# Side-chain replacements in a nanobody against a bacterial peptidase A2 protein

The target is a bacterial peptidase A2 domain-containing protein, possibly just one domain of it: MKFKYSQYPTPDGASLYRPSIPITFQNGSKSITVEALIDSGADFTVLPIEIAGVLGIKLNIKNKESFQGAGGNPFNVYPSPTKLEHILRQDGFRPINWKANVYFAESQPMILLGNKGFLDQFEIRLRGKQREIEIVR

The starting binder is a nanobody (VHH): QVQLQESGGGLVQAGGSLRLSCAASGITFENSRLAWYRQTPGKQRERIAIILPLGGTDYVDSVKGRFTISRDDAKNTMYLQMNSLIPEDTAVYYCNLREPTGSGTEEFWGRGTQVTVSS

Co-folded model of the target and the binder:
Amino acid sequence: MKFKYSQYPTPDGASLYRPSIPITFQNGSKSITVEALIDSGADFTVLPIEIAGVLGIKLNIKNKESFQGAGGNPFNVYPSPTKLEHILRQDGFRPINWKANVYFAESQPMILLGNKGFLDQFEIRLRGKQREIEIVR
Amino acid sequence: QVQLQESGGGLVQAGGSLRLSCAASGITFENSRLAWYRQTPGKQRERIAIILPLGGTDYVDSVKGRFTISRDDAKNTMYLQMNSLIPEDTAVYYCNLREPTGSGTEEFWGRGTQVTVSS
């Protein structure tokens, strides 16, 4: 499967590009499709906690953990209680489905695909010159 | 357009109680993370209480056992019950809401309500 980099604005008014892909997360009959950033600097997949609400996932407050944010400030996360269904789709290809644990961040707003549960499942080629992502199973 | 409005602040004697409300318009609470912050002059806003989208709550240690956050999704209103108030609780209290988007979250703030605890 091949995807194009996503375009986003910068404070300078220029456009920048980053390797984001559409991912569907599913819990039973509930699902959401989001643009998620491929982030080799993230140890785990991290979702904003509001996505747990959309998916009907009840989080256990006793399982709160602390991750290190930018500038060294900690932020709270909650592990998914069970492995979460991931679905990668593109027209003309069979969907790729897998289950992996994710973390839901209390205050970190980005949707990140990290090393454990995503990058460790695929061969991924980032072609910065072409602004192209290739995902090989 | 999303708007958040706090109410229920005022002057109270130490040991007293107040109940803050935050009413929302232009959005529903259903999938939102809700929080109360407070700020004293010259300091950064501190998140003191949070309620997760499906009802789990958490507090900073300084208010744990004294403050209770709650939500009423039918009225689009969040509450903060503040008991056993002390002068150190004197601050402007802000409600805060985050909701999911296709690529992250969007954050909204109320205008704040003053709470003053006299000794």

The site centers on a short target helix carrying Ile49, Glu50, Gly53 and Val54. On one side lie the loop from Gly56 to Lys64 and nearby Tyr78. On the other are the loop from Glu106 to Pro109 and a strand carrying Glu35. All three of the nanobody's CDR loops reach this surface. Residues are numbered sequentially along each chain, not by an antibody scheme.

All structures and binding effects here are predicted by computer, not measured in a lab. Each variant is built on, and compared with, the best design so far.

## Leu52Tyr

Leu52, in the binder's CDR2, rests against the target's Ile49, Ile61 and Tyr78. With tyrosine in its place, the variant ranks far worse and is set aside. It yields no reliable bound structure, so its contacts are unknown. A rigid ring with a polar tip may simply not fit this hydrophobic patch.

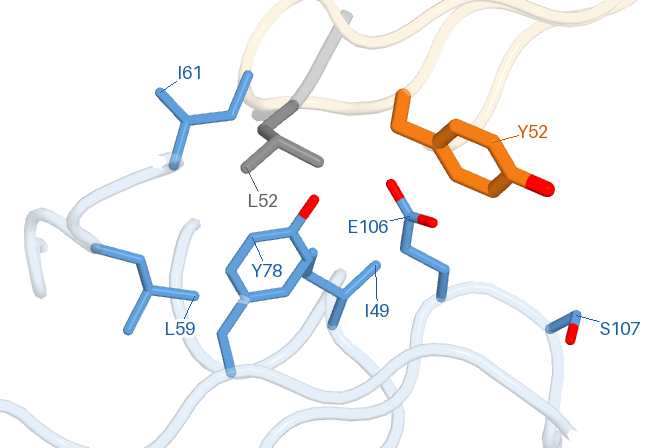
Leu52Tyr near the target's Ile49, Ile61 and Tyr78, with the old side chain gray, the new one orange and target residues blue. The close-ups each come from a single predicted structure, whose polar contacts are dashed; some don't hold up in repeat predictions, and the text doesn't count them.

## Gly102Arg

In CDR3, Gly102 makes a backbone-to-backbone hydrogen bond with the target's Glu35. Replacing it with arginine is computed to be favorable, and this becomes the best design so far.

The hydrogen bond persists and the binder's Leu54 picks up the target's Gly53, but the arginine side chain finds no steady partner. The contacts say little about the gain. Perhaps a residue less flexible than glycine steadies the loop.

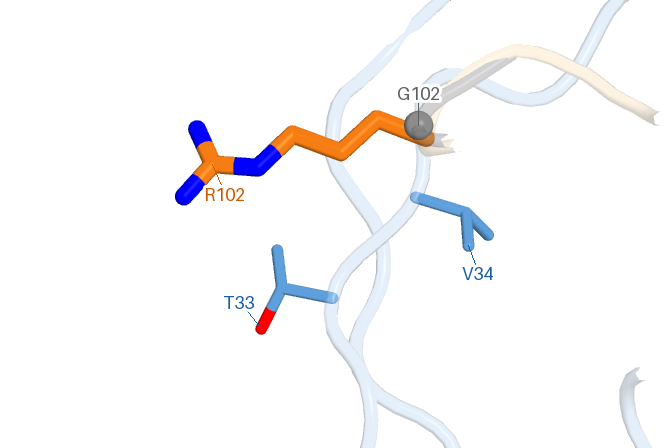
Gly102Arg beside the target's Thr33 and Val34.

## Gly56Glu

The binder's Gly56, in CDR2, has no lasting contact with the target. With glutamate there, the modelled interface improves, and the replacement is carried forward alongside Arg102.

Glu56 lies against the target's Lys58 and Ile61 and hydrogen-bonds to the backbone of Leu59. The binder's Leu52, Pro53 and Leu54 give up some packing, but an acidic side chain near a lysine and an available backbone probably more than repays that.

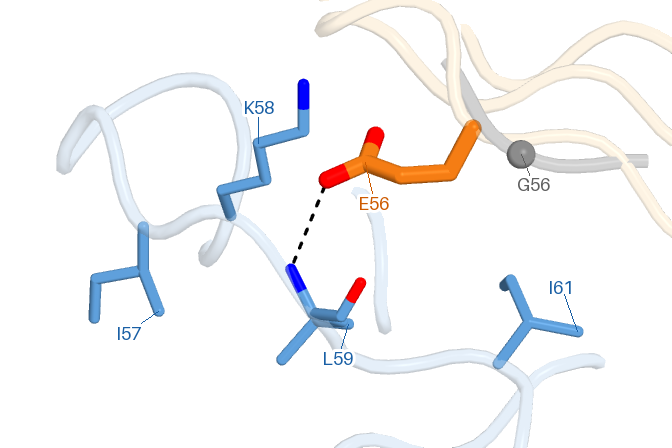
Gly56Glu with the target's Ile57, Lys58, Leu59 and Ile61.

## Leu54Asn

Also in CDR2, Leu54 covers the target's Gly56, Ile57 and Lys58. The asparagine variant is predicted to bind much worse, so leucine stays. No dependable model of the complex emerges. Asparagine is close to leucine in size but polar, which suggests that this stretch of the target loop favors a nonpolar cover.

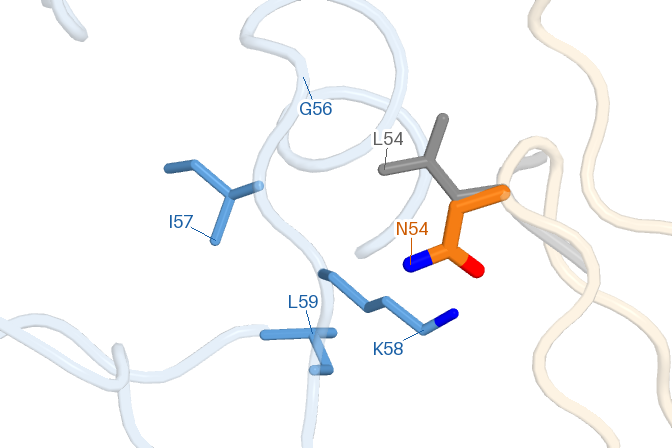
Leu54Asn, laid onto the earlier design's pose, by the target's Gly56, Ile57, Lys58 and Leu59.

## Arg102Ser

The binder's Arg102 holds the target's Glu35 through a hydrogen bond between their backbones. Serine ranks about the same, and arginine is retained. The bond is still there with Ser102. The earlier gain therefore seems to owe more to the removal of glycine than to arginine's length or charge.

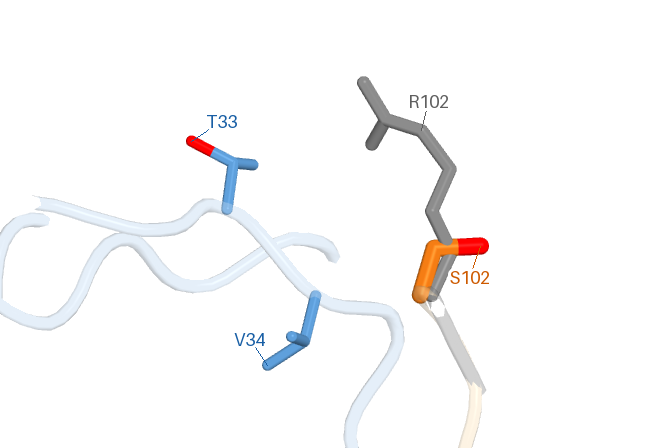
Arg102Ser next to the target's Thr33 and Val34.

## Ile50Thr

Ile50, in the binder's CDR2, leans on the target's Glu106. Threonine here is computed to be strongly unfavorable and is not kept.

Thr50 has no steady hold on the target, although the binder's Arg98 gains a hydrogen bond to the Glu106 backbone. Even a charged residue like glutamate has a nonpolar stem, and the smaller threonine is probably too short to pack against it.

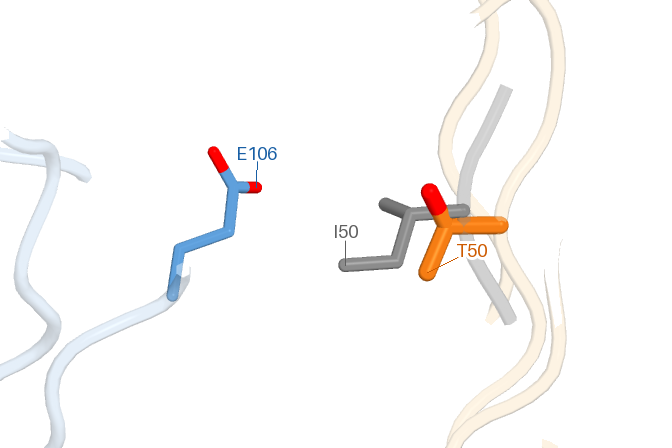
Ile50Thr and the target's Glu106.

## Arg33Pro

In CDR1, Arg33 lies along the target's Ile49 and Glu50 and hydrogen-bonds to the backbone of Glu106. With proline, the modelled interface deteriorates sharply, and the variant is dropped.

Pro33 still touches Ile49 and Glu50 but cannot donate the hydrogen bond. The binder's Arg98 shifts its own bond from Ser107 to Glu106, while Ile50 and Leu54 of the binder lose packing. The missing donor is a likely cause, and proline's constrained backbone may add to the damage.

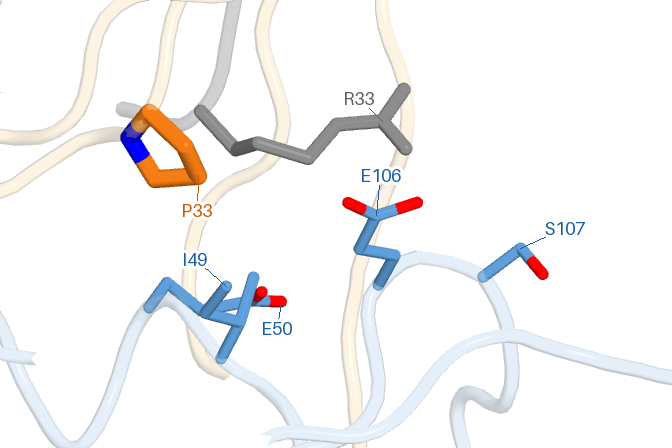
Arg33Pro among the target's Ile49, Glu50, Glu106 and Ser107.

## Arg98Lys

Arg98, in CDR3, contacts the target's Glu50 and Ser107 and donates a hydrogen bond to the Ser107 backbone. The lysine variant ranks worse, so arginine remains.

Lys98 keeps the Glu50 contact and the hydrogen bond but no longer packs against Ser107. Farther away, the binder's Glu56 loses its bond to the target's Leu59. Positive charge alone apparently does not reproduce arginine's fit.

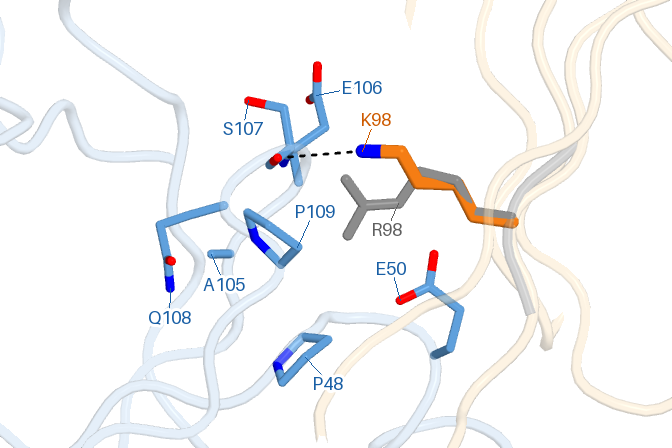
Arg98Lys with the target's Glu50 and the stretch from Ala105 to Pro109.

## Pro100Thr

The binder's Pro100, in CDR3, sits on Glu50 and Val54 of the target helix. Threonine is predicted to bind far worse and is discarded.

Thr100 touches only the target's Ile51, and a salt bridge gained between the binder's Glu56 and the target's Lys58 does not compensate. A small, partly polar side chain probably covers this largely hydrophobic surface poorly.

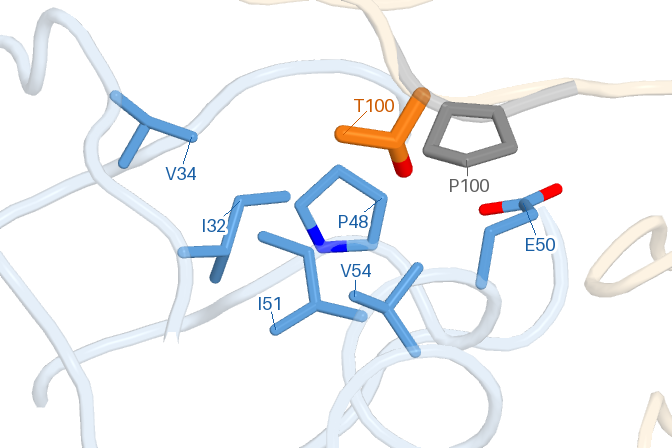
Pro100Thr near the target's Pro48, Glu50, Ile51 and Val54.

## Arg33Leu

This replacement returns to the binder's Arg33, which packs against the target's Ile49 and Glu50 and bonds to the Glu106 backbone. Leucine is computed to be highly unfavorable, and arginine stays. The complex cannot be modelled with confidence. Like proline, leucine has no side-chain donor, which strengthens the inference that the bond to Glu106 matters.

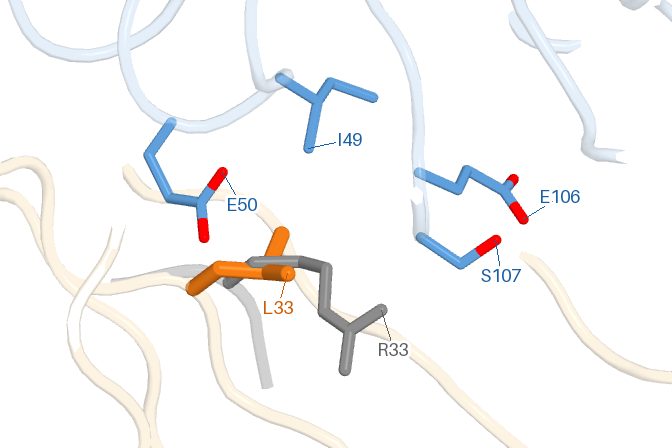
Arg33Leu with the target's Ile49, Glu50, Glu106 and Ser107.

## Asp58Tyr

Asp58, in the binder's CDR2, touches the target's Ile61 and forms a salt bridge with Lys64. The tyrosine variant ranks much worse and goes no further.

Tyr58 keeps the Ile61 contact but loses the salt bridge. The binder's Leu54 also comes away from the target's Gly56, Ile57 and Lys58, though some new packing appears elsewhere. Both the lost charge pair and a bulky ring shifting CDR2 could be responsible.

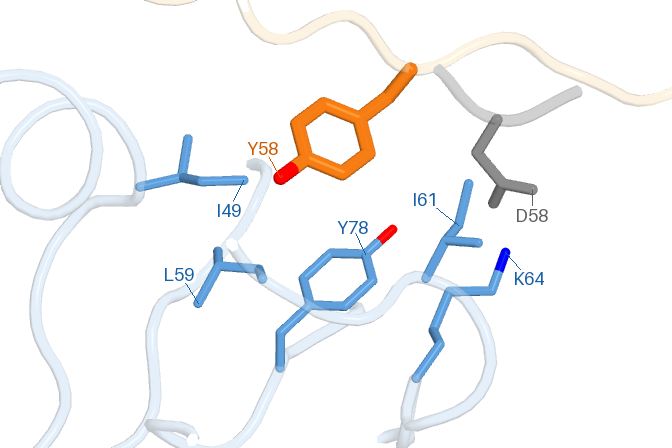
Asp58Tyr by the target's Ile61, Lys64 and Tyr78.

## Asn31Met

In CDR1, Asn31 rests on the target's Val54. The modelled interface deteriorates with methionine, so asparagine is kept. Met31 touches the same valine and nothing new, and the contacts leave the decline unexplained.

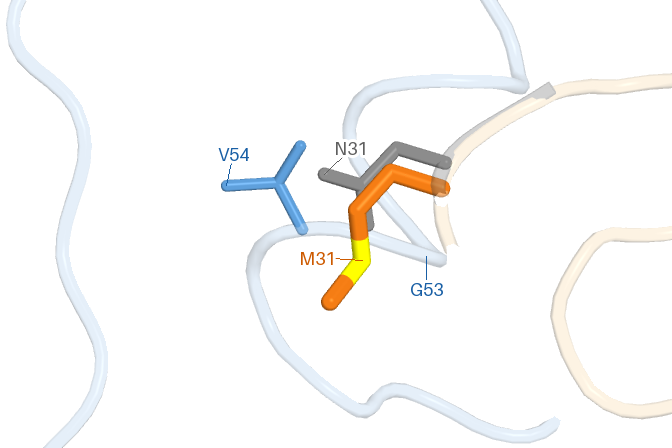
Asn31Met beside the target's Gly53 and Val54.

## Arg98Ala

Here alanine replaces the binder's Arg98, which engages the target's Glu50 and Ser107, including the Ser107 backbone. The variant is predicted to bind about as well, and the best design so far is unchanged.

Ala98 retains only the Glu50 contact, but other binder residues step in. Arg33 forms a salt bridge with Glu50, Thr105 hydrogen-bonds to it, and Arg102 packs against the target's Glu35. A small residue may leave room for this compensation where lysine does not.

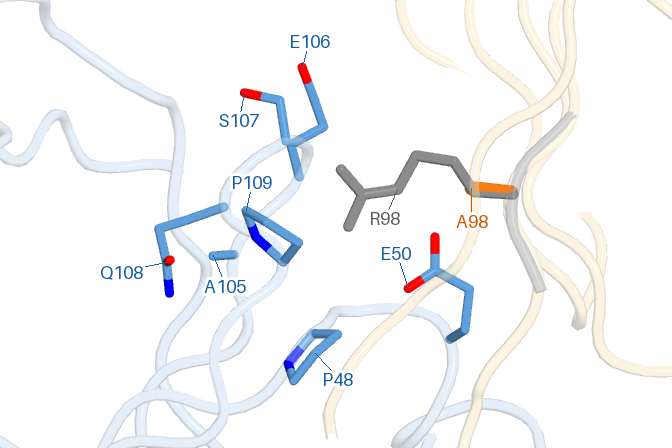
Arg98Ala near the target's Glu50, Glu106 and Ser107.

## Thr105Glu

The binder's Thr105, in CDR3, lies against the target's Pro48 and Pro109, with a backbone-to-backbone hydrogen bond to the latter. Glutamate ranks far worse, leaving threonine in place.

Glu105 still touches both prolines but loses the hydrogen bond and brings its negative charge close to the target's Glu50. The binder's Arg33 and Arg98 stop packing on Glu50, and Pro100 leaves Val54. Repulsion between the glutamates is the likely source of this disruption.

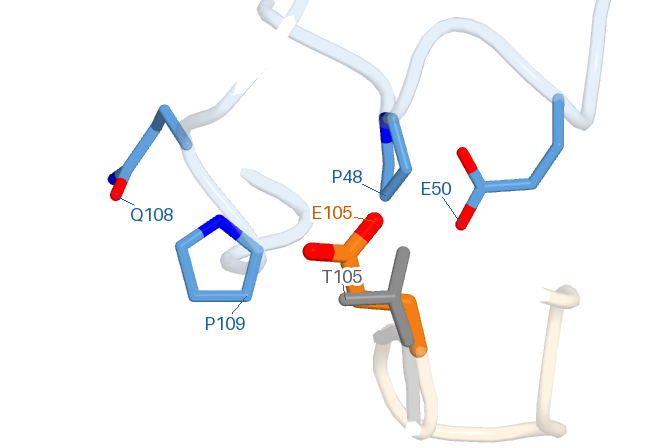
Thr105Glu with the target's Pro48, Glu50, Gln108 and Pro109.

## Arg98Leu

The binder's Arg98, with its packing on the target's Glu50 and Ser107 and its bond to the Ser107 backbone, now becomes leucine. The replacement is computed to be unfavorable and is not adopted.

Leu98 only grazes Glu50, Glu106 and Ser107. The binder's Thr105 gains a hydrogen bond to Glu50, but Arg33 loses its packing there. Leucine may fill this polar space without offering either arginine's bonding or the room that alanine leaves.

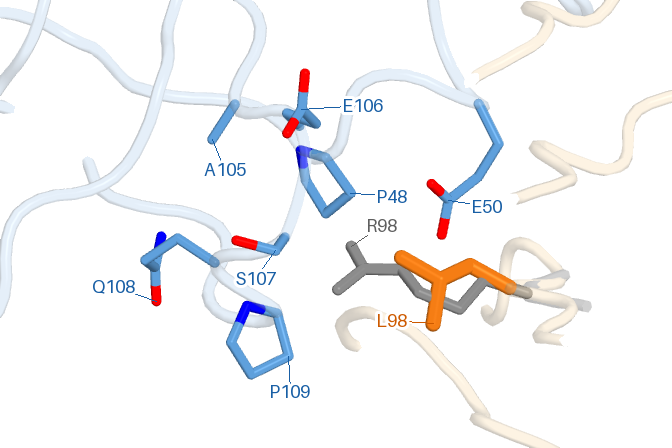
Arg98Leu among the target's Glu50, Glu106 and Ser107.

## Pro100Leu

Leucine now takes the place of the binder's Pro100, which contacts the target's Glu50 and Val54. The modelled interface improves greatly, making this the best design so far.

Leu100 reaches the target's Pro48 and Ile51 as well as Glu50, while giving up Val54. Elsewhere, the binder's Asn31 gains Gly53, and Leu52 gains Ile61 and Tyr78. The binder's Arg33 loses its Glu50 packing, and Glu56 its bond to Leu59. A larger nonpolar side chain probably fills a hydrophobic space that proline only partly covers and threonine suits poorly.

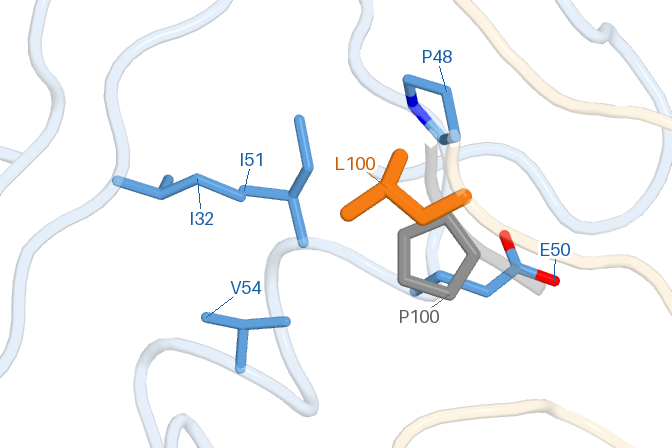
Pro100Leu with the target's Ile32, Pro48, Glu50, Ile51 and Val54.

## Arg33Lys

In the Leu100 design, the binder's Arg33 touches the target's Ile49 and hydrogen-bonds to the Glu106 backbone. With lysine, the variant is predicted to bind worse, so arginine is retained.

Lys33 preserves both contacts, which may be why it costs less than proline or leucine did. The binder's Leu52 loses the target's Tyr78, and Glu56 trades its salt bridge with Lys58 for a bond to the Leu59 backbone. Arginine's broad, flat tip may seat the binder better, though the local contacts do not show it.

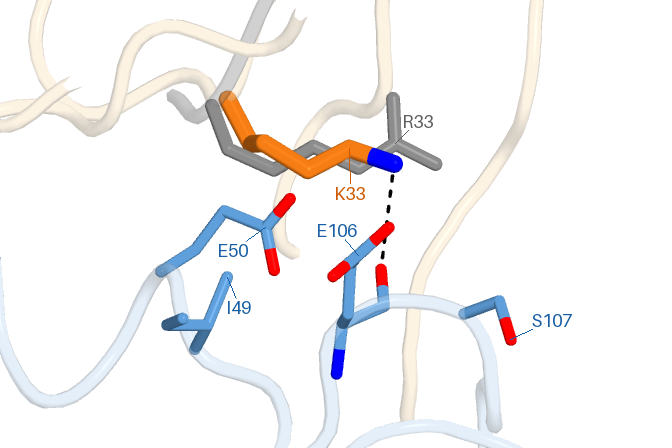
Arg33Lys near the target's Ile49, Glu50, Glu106 and Ser107.

## What the predictions favor

The best design overall is Gly56Glu/Pro100Leu/Gly102Arg, which ranks far better than the starting nanobody and has a confidently modelled interface: QVQLQESGGGLVQAGGSLRLSCAASGITFENSRLAWYRQTPGKQRERIAIILPLGETDYVDSVKGRFTISRDDAKNTMYLQMNSLIPEDTAVYYCNLRELTRSGTEEFWGRGTQVTVSS

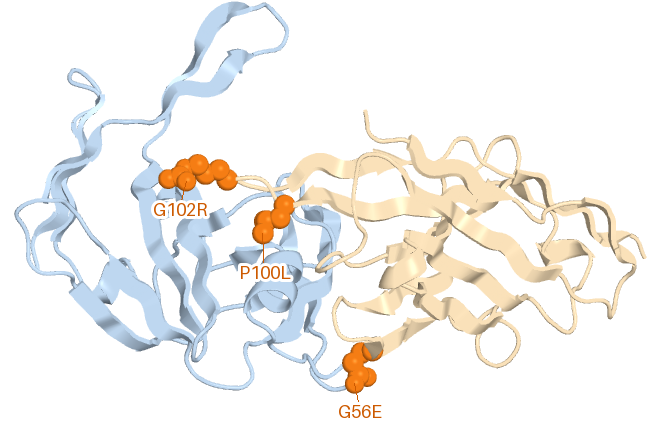
The final complex, with the target pale blue, the binder pale orange and side chains that differ from the start as orange spheres.

The predictions favor aliphatic side chains at several binder positions. Leu100 lies against the target's Pro48 and Ile51, Leu52 against Ile49, Ile61 and Tyr78, Leu54 over the loop from Gly56 to Lys58, and Ile50 on Glu106. Of the replacements tried, leucine at 100 brings the largest computed gain.

Around this packing, the favored charges complement the target's. The binder's Glu56 and Asp58 pair with Lys58 and Lys64, and framework Arg47, never varied, pairs with Glu106. Arginine is preferred at binder position 33, where it bonds to the Glu106 backbone. In the final model, Arg98 forms a salt bridge with Glu50 and bonds to the target backbone from Ala105 to Gln108, although alanine did about as well there in an earlier design. Position 102 works through its backbone, and arginine and serine serve similarly.

The predictions argue against small polar residues at binder positions 50, 54 and 100, tyrosine at 52 or 58, and losing the hydrogen-bond donor at 33. They also disfavor methionine at 31, lysine or leucine at 98, and a negative charge at 105, where a small neutral threonine better suits the neighborhood of the target's Glu50.